Side-chain changes in a minibinder against superoxide dismutase

The starting design is a 71-residue minibinder with three helices, two of which lie along the target, superoxide dismutase. The structures and outcomes described here are all computed, and no affinity has been measured.

Target sequence: MSFRLPKLPYAYDALEPYCDEATVRLHHDVHHKSYVDGLNKVEEQLAKAREEGNFALIKHWEHELAFHGSGHLLHTLFWENMRPGGGGTAQGILAERINKDFGSFEDFKKHFTAAAVAVEGSGWTLLVWSPFFKQLEILQAENHQNLAQWGVIPLLTIDVWEHAYYLNYQNRRAEWVEAWWNLVNWEDVLIRFGDVMGLKDVK

Starting design: SLLAIYLRLARELRDAFDRSDGDDDESDDERNERMRRILERLLERYARDPDVPPGYIKFLYREIKKSFFNN

Modelled complex:
């Protein structure tokens, strides 16, 4: 049994005009697929290394594990965090917590936007729940596996790798981030926040 | 880390699923139900572990289903 590429939760053109069909098709079917395939390969190679007692390439395989594993997880969230007819603002208990931890939804949005634009090279910006500090935080990831994985639970992710936006926006990452706010599936983020709070039937 | 726990759970699910016998003509729904029963048993164990934050359980359930269930 192997990791699978999750089905896209909408048609390839459903995120138009904010994220074009060609980008969604390549991003899901090629890039996310490659993280799934890389993850399955690493799992096979690590199992073989343990069986044979041969760790000569262990640095390579451990790097590949983190890169492809994180890439797969983050892209799975990324697709679910967006929907046709998305956008607006956080609601319910999520909105209340955003107000508490960031001051207001507007202040949160400015902070998250600035963090996403400021990612050094390829990476992500995430709204996470920290079970340790019991609060929301905004974190960045470099590539997929660096900076953001230490004990936090991601709720909302934006991919700012150029492959996510280059056809419509080229080098204009800030325009991608502004467009992306129209795609956010706040119902998904609220459900995920309810899950980390141990709540049932979040509305 | 959350990635490490996710990968451990995925390996445990794979091992238990591959050891369980499914019918050769098992439908996608039947396969998913067999896998779901195994996954829920594994997650019950994780939920009783005081070192696993409660928010991880539902995250892991959702992400494993996306990674392994047939649609």
């Amino acid at each position: 049994m192997s990791f699978r590429l999750p089905k896209l939760p909408y048609a390839y053109d459903a995120l138009e005009p904010y994220c074009d069909e060609a980008t969604v098709r390549l991003h899901h079917d090629v890039h996310h697929k490659s993280y799934v395939d890389g993850l399955n390969k690493v799992e096979e190679q690590l199992a073989k290394a343990r069986e044979e007692g041969n760790f000569a390439l262990i640095k390579h395989w451990e790097h590949e594990l983190a890169f492809h594993g994180s890439g797969h997880l983050l892209h799975t969230l990324f697709w679910e965090n967006m929907r046709p007819g998305g956008g607006g603002t956080a609601q319910g208990i999520l909105a209340e917590r955003i107000n508490k931890d960031f001051g207001s939804f507007e202040d949160f949005k400015k902070h998250f936007t600035a963090a996403a634009v400021a990612v050094e090279g390829s990476g992500w910006t995430l709204l996470v729940w920290s079970p340790f500090f019991k609060q929301l935080e905004i974190l960045q990831a470099e590539n997929h596996q660096n900076l953001a994985q230490w004990g936090v639970i991601p709720l909302l992710t934006i991919d700012v790798w150029e492959h996510a936006y280059y056809l419509n926006y080229q080098n204009r990452r800030a325009e991608w981030v502004e467009a992306w706010w129209n795609l956010v599936n706040w119902e998904d983020v609220l459900i995920r926040f309810g899950d980390v709070m141990g709540l049932k039937d979040v509305k | 880390s959350l990635l490490a726990i996710y990968l451990r759970l995925a390996r445990e699910l794979r091992d238990a699923f591959d050891r369980s016998d499914g019918d050769d003509d098992e439908s996608d729904d039947e396969r998913n139900e067999r896998m779901r029963r195994i996954l829920e048993r594994l997650l019950e164990r994780y939920a009783r572990d005081p070192d696993v934050p409660p928010g991880y359980i539902k995250f892991l359930y959702r992400e494993i289903k996306k990674s392994f269930f047939n649609n």

On the binder's first helix, Leu3, Tyr6 and Leu7 rest against the target's helical surface, while Arg11 and Arg14 pair with its Glu43. On the third helix, Phe59 meets the target's Leu77, Ile153 and Pro154, and Arg62, Glu63 and Lys66 form salt bridges. Ser67 and Phe68, at the end of that helix, lie along the target's N-terminal segment. Each trial is compared with the reference, meaning the best design so far, which is initially the starting design.

Trial 1 makes the changes Y56T and F69N, and predicted binding is much weaker. The binder's Tyr56 lies against the target's Gly151 and Ile153 and hydrogen bonds to the Gly151 backbone, whereas threonine only grazes Ile153. Binder position 69 hardly reaches the target's Arg4 with either side chain. The lost tyrosine contacts are the visible difference, but the pairing leaves their share of the cost unknown. Neither change is kept.

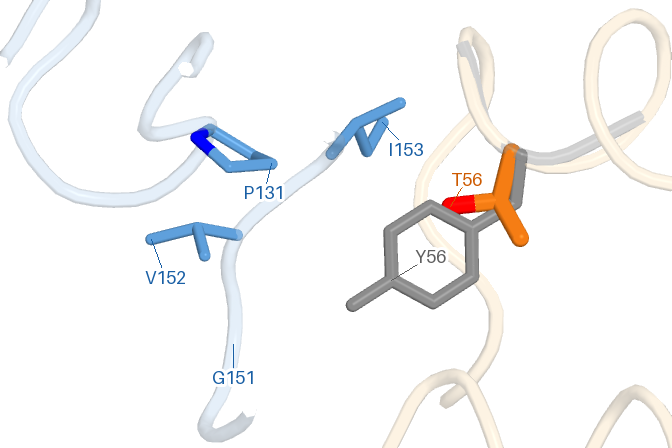
Y56T near the target's Gly151 and Ile153, with the old side chain in gray, the new one in orange and target residues in blue. The close-ups each come from a single predicted structure, whose polar contacts are dashed; a bond that most other predictions lack is treated as absent in the text.

Trial 2 combines F59K with E63L, which is predicted to destabilize the complex severely. The variant has no reliable placement, so only the old contacts can be read. The binder's Phe59 covers the target's Leu77, Ile153 and Pro154, and its Glu63 touches Leu73 and pairs with Arg192. Putting a charged lysine on that nonpolar patch is a plausible cause, though the lost salt bridge could also contribute. The reference stands.

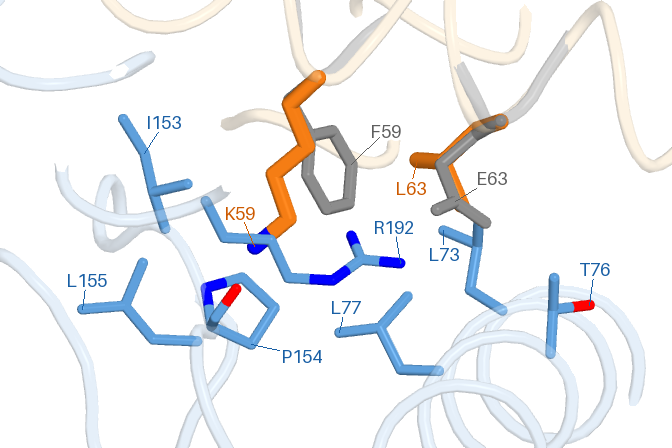
F59K and E63L, overlaid on the reference pose, near the target's Leu73, Leu77, Ile153, Pro154 and Arg192.

In trial 3, R11P and S67T have a strongly negative predicted effect. In the reference, the binder's Arg11 pairs with the target's Glu43, and its Ser67 hydrogen bonds to His72 and, backbone to backbone, to Arg4. Proline removes a charge and tends to break a helix, while threonine adds a methyl group at a close contact. Either could explain why the variant cannot be positioned with confidence, and both are dropped.

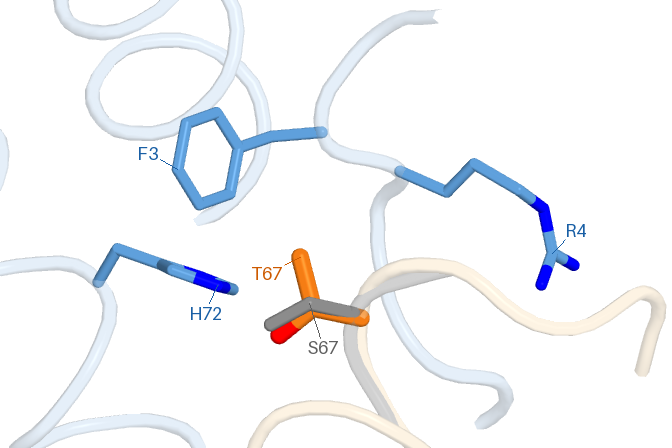
S67T, overlaid on the reference pose, beside the target's Phe3, Arg4 and His72.

With K66S and F68L in trial 4, predicted affinity decreases. The binder's Lys66 reaches the target's Pro6, Thr76 and Glu80, forming a salt bridge with the last, but serine retains only Pro6. Leucine at binder position 68 keeps the target's Phe3 and gives up Met1 and Ser2. Some contacts appear along the first helix, while those from Phe59 to the target's Leu77 and from Glu63 to its Arg192 disappear. Both replacements seem too small for their sites, and neither is retained.

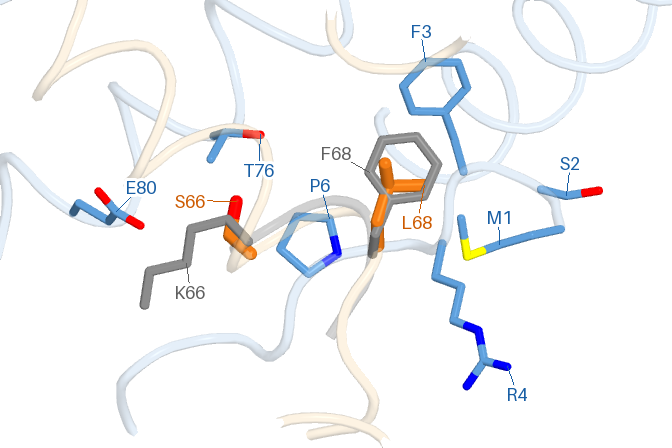
K66S and F68L among the target's Met1, Ser2, Phe3, Pro6, Thr76 and Glu80.

Trial 5 introduces Y6F and Y56S, and predicted binding is stronger. Phenylalanine at binder position 6 keeps the tyrosine's contacts with the target's Phe3 and Leu73 and adds His72, perhaps fitting this largely nonpolar site better without the hydroxyl. Ser56 loses the target's Gly151 but stays against Ile153. The binder's Leu2 also gains Ile153, and its Ser67 gains Phe3. Credit cannot be divided, but Tyr56 is evidently dispensable here, so its loss alone is a doubtful explanation for trial 1. This variant becomes the reference.

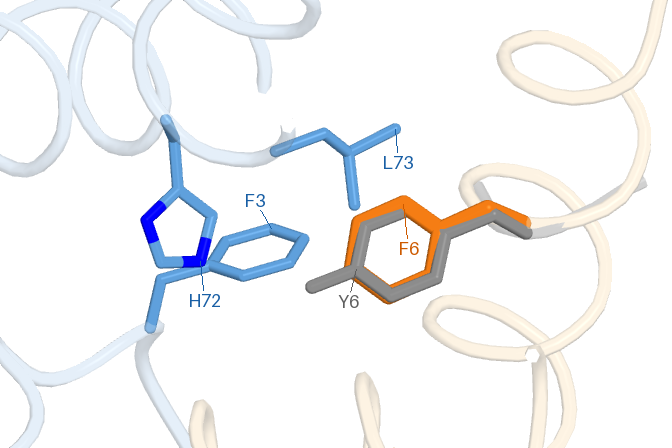
Y6F beside the target's Phe3, His72 and Leu73.

Trial 6, R14K with F69Y, leaves predicted affinity about the same. Lysine at binder position 14 still lies against the target's Met1, but lacks the arginine's hydrogen bond to that backbone and its salt bridge to Glu43. Tyr69, like the phenylalanine before it, only brushes the target's Arg4. The lost polar contacts appear to be worth little, possibly because they are exposed to water. The reference is unchanged.

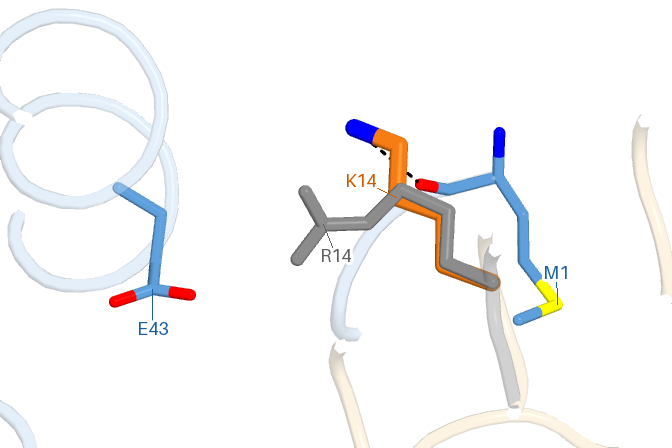
R14K near the target's Met1 and Glu43.

The changes in trial 7, R62D and N71W, are expected to hurt. The binder's Arg62 pairs with the target's Asp195, although it also sits near the positive Arg192. Aspartate replaces that salt bridge with two neighboring negative charges. Tryptophan at binder position 71 makes less contact with the target's Lys7 than asparagine does, despite its size. Charge repulsion is a reasonable but unisolated explanation, and the pair is discarded.

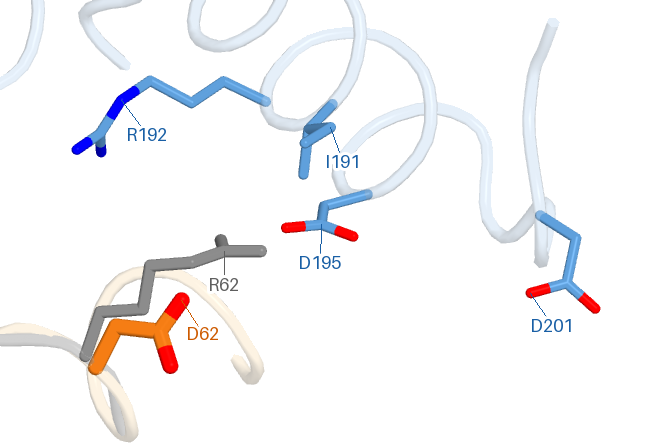
R62D near the target's Ile191, Arg192, Asp195 and Asp201.

For trial 8, S67Y and N70Q, predicted affinity decreases sharply. The binder's Ser67 sits against the target's Phe3 and bonds to His72 and the Arg4 backbone, while its Asn70 also hydrogen bonds to Arg4. No dependable arrangement emerges for the variant. Together with trial 3, this suggests that position 67 has little room for anything larger than serine, although both trials include a second change. The reference stays.

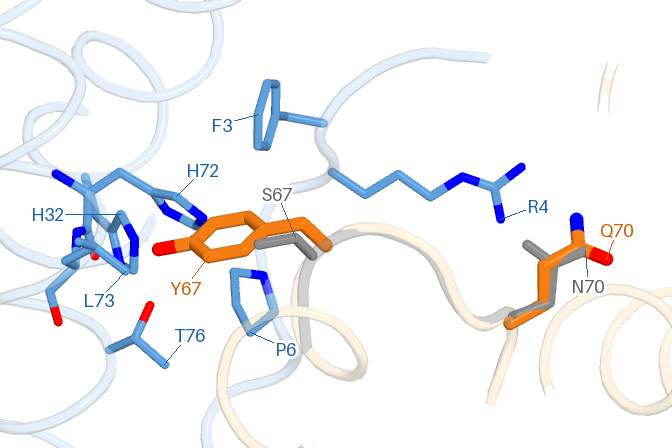
S67Y and N70Q, overlaid on the reference pose, near the target's Phe3, Arg4, Pro6 and His72.

Trial 9 pairs F6M with R31K, and the predicted effect is negative. Methionine at binder position 6 holds the target's Leu73 but loses Phe3 and His72. On the second helix, Lys31 makes no lasting target contact, where arginine sits near the like-charged Arg4. The binder's Leu7 picks up Phe3, but Leu3, Phe59 and Glu63 each lose some packing. A flat ring probably spans the site at position 6 better than a flexible chain does. Both changes are set aside.

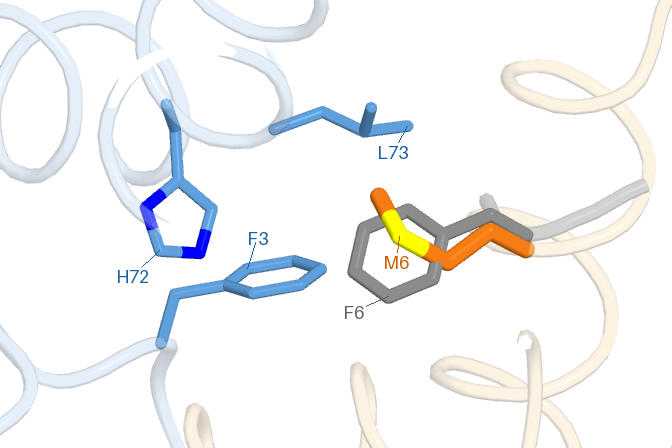
F6M with the target's Phe3, His72 and Leu73.

K66W and F68R, in trial 10, are predicted to destabilize the complex greatly. Tryptophan cannot reproduce the salt bridge from the binder's Lys66 to the target's Glu80, and arginine brings a charge to where Phe68 lies along the target's Met1, Ser2 and Phe3. Either mismatch could be responsible, and the modelled placement is too uncertain to show new contacts. Neither change goes forward.

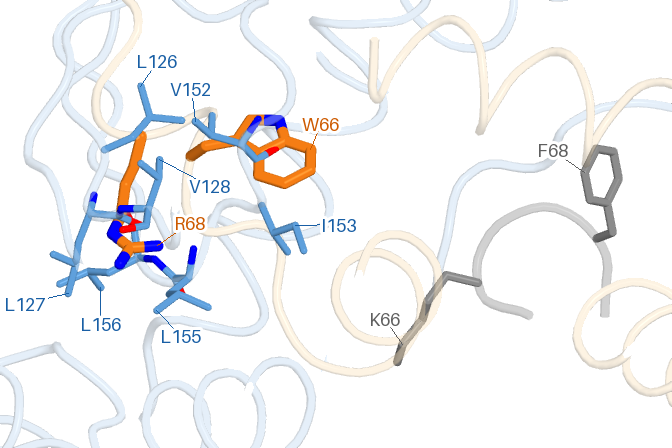
K66W and F68R, overlaid on the reference pose, with target residues including Leu126, Val128, Ile153 and Leu155.

Trial 11 brings L2K and F68Y, and predicted binding is far weaker. Lysine replaces the binder leucine that touches the target's Ile153, and tyrosine adds a hydroxyl to the ring lying along target residues Met1 to Phe3. Both make a nonpolar contact more polar, which may be the difficulty. With no trustworthy model of the complex, the hydroxyl alone cannot be blamed. The reference is retained.

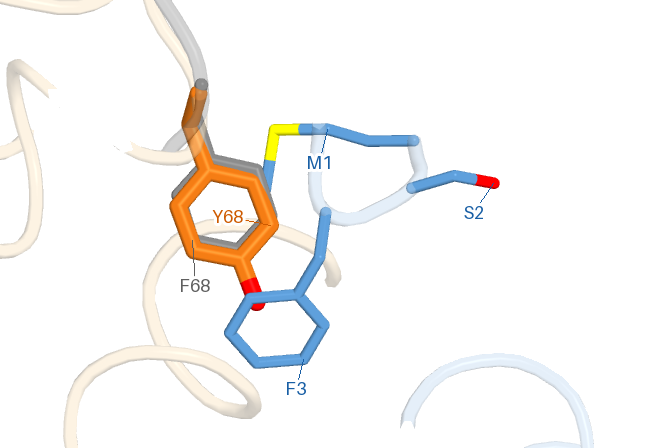
F68Y, overlaid on the reference pose, beside the target's Met1, Ser2 and Phe3.

In trial 12, G55A and N71Q are expected to help. The binder's Gly55 only skims the target's Ile153, Asp195 and Val196, whereas alanine settles against Val196. Its methyl group plausibly fills a small gap, and alanine also favors a helix more than glycine does. The longer Gln71 keeps the contact with the target's Lys7 and adds a hydrogen bond to its backbone. Either may contribute, and both enter the new reference.

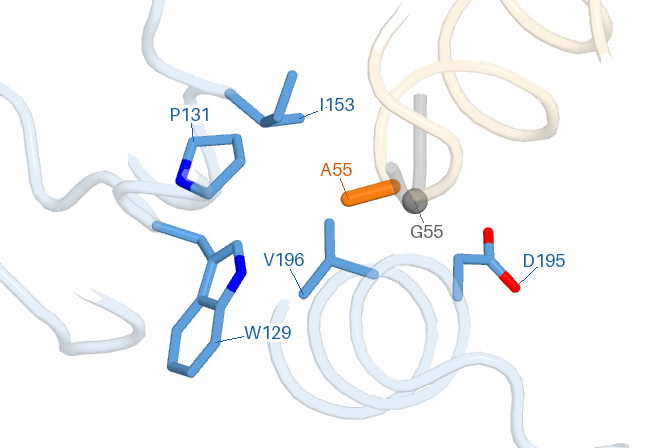
G55A near the target's Trp129, Pro131, Ile153, Asp195 and Val196.

Trial 13 makes F59Y and F68K, with a large negative predicted effect. The binder's Phe59 gains a hydroxyl at the nonpolar patch formed by the target's Leu77, Ile153 and Pro154, and its Phe68 gives way to a charged chain beside the target's N-terminus. The variant finds no convincing position. Polar groups seem poorly suited to these sites, though the two effects cannot be separated. Both phenylalanines remain.

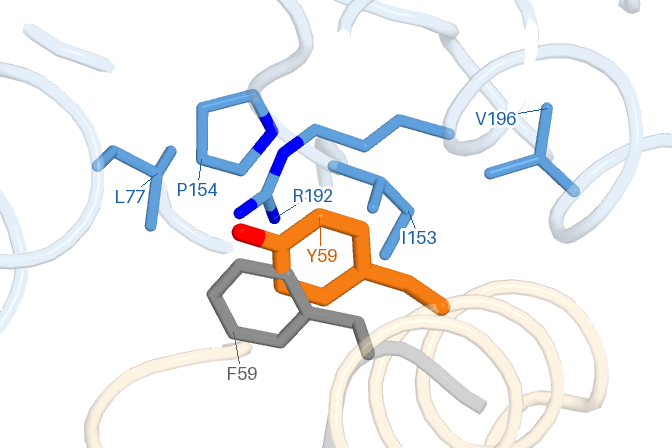
F59Y, overlaid on the reference pose, near the target's Leu77, Ile153 and Pro154.

With L2M and L3H in trial 14, predicted affinity decreases. The binder's Leu2 lies against the target's Trp150 and Ile153, with a backbone hydrogen bond to Trp150, while methionine makes only glancing contact with Gly151 to Ile153. His3 trades the leucine's packing against the target's Ala66 and Gly69 for a hydrogen bond to Ser70. Elsewhere, the binder's Asp18 bonds to the Met1 backbone and its Arg11 loses packing against Glu43. The new hydrogen bonds apparently do not repay the lost nonpolar contact, and the reference holds.

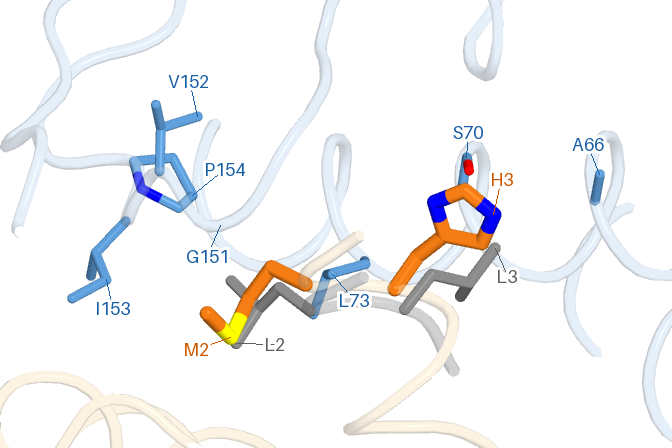
L2M and L3H near the target's Ala66, Ser70, Gly151, Val152 and Ile153.

Trial 15 combines L2I with R14K, and predicted binding is essentially unchanged. The binder's Ile2 loses the target's Trp150 and touches Val152 and Ile153 only lightly. Lys14 again keeps the target's Met1 without the backbone hydrogen bond. Since loosening position 2 has no apparent cost here, L3H becomes the likelier cause in trial 14. Neither change is adopted.

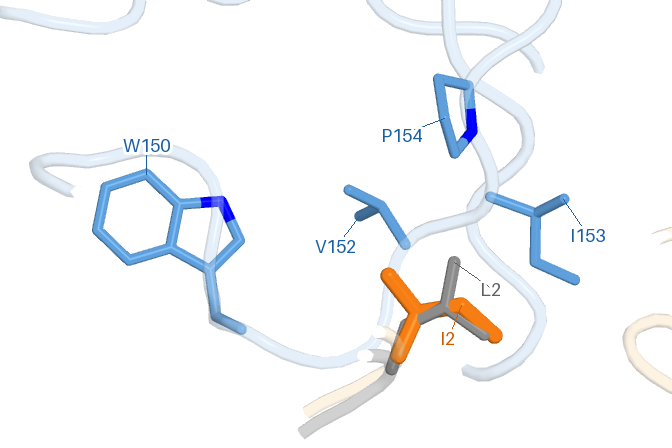
L2I near the target's Trp150, Val152, Ile153 and Pro154.

The changes in trial 16, R11K and F59M, are expected to hurt substantially. Lysine at binder position 11 keeps the positive charge yet makes no stable target contact, losing the salt bridge to Glu43. Met59 retains the target's Ile153 and Pro154 but misses Leu77, and the binder's Leu2 leaves Ile153. Matching charge and hydrophobicity is not enough for this pair, which suggests that reach or shape also matters. Both are rejected.

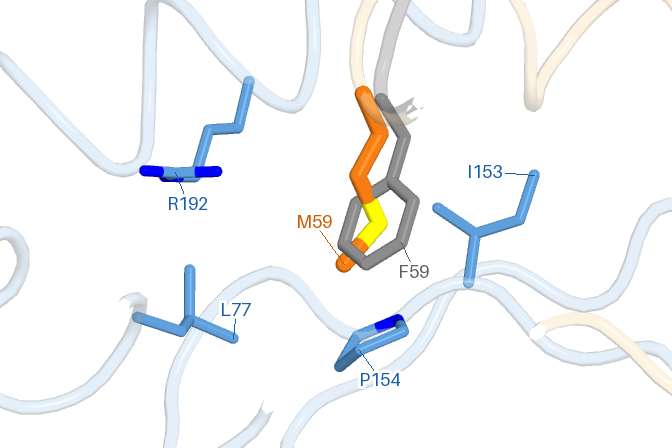
F59M with the target's Leu77, Ile153, Pro154 and Arg192.

Trial 17 introduces E63M and K66R, which together are predicted to stabilize the complex. Methionine at binder position 63 gives up the salt bridge to the target's Arg192, keeps Leu73 and adds Thr76. A nonpolar chain may suit that surface better, and it removes a negative charge from the vicinity of the target's Glu80. Arg66 preserves the lysine's contacts with the target's Pro6, Thr76 and Glu80, including the salt bridge. Neither change is isolated, but the result points toward F59K rather than the lost salt bridge as the problem in trial 2. Both are carried forward.

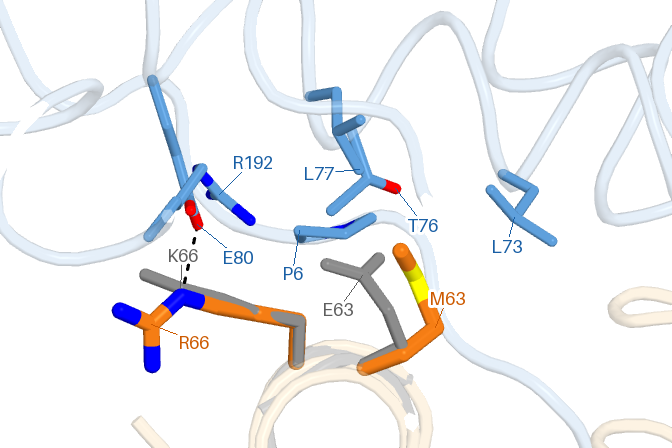
E63M and K66R among the target's Pro6, Leu73, Thr76, Glu80 and Arg192.

The best design overall is the trial 17 variant, which carries Y6F, G55A, Y56S, E63M, K66R and N71Q. Its interface is modelled with confidence, and its predicted binding is much stronger than that of the starting design.

Final design: SLLAIFLRLARELRDAFDRSDGDDDESDDERNERMRRILERLLERYARDPDVPPASIKFLYRMIKRSFFNQ

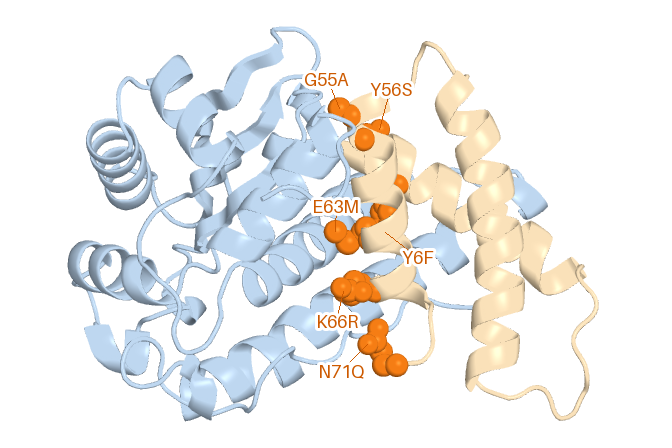
The whole final complex, with the target in pale blue, the binder in pale orange and the side chains that differ from the start as orange spheres.

For this target, the predictions favor a nonpolar center, with the caution that every trial changes two residues. They prefer phenylalanine at binder position 59 over the target's Leu77, Ile153 and Pro154, at 68 along Met1 to Phe3, and at 6 beside Phe3. Leucine at binder position 3, alanine at 55 and methionine at 63 extend that surface, and a small serine at 67 suits the close approach to the target's Arg4 and His72.

Around this center, the predictions favor arginine at binder position 11 facing the target's Glu43, a long positive side chain at 66 facing Glu80, and glutamine at 71 reaching Lys7. They also favor keeping the binder's Arg62, which pairs with the target's Glu80 and Asp188 in the final model. Binder positions 14 and 69 appear to tolerate conservative changes, as does position 2 with isoleucine. The predictions argue against polar or smaller replacements for Phe59 and Phe68, extra bulk at 67, an acid at 62 and proline within the first helix.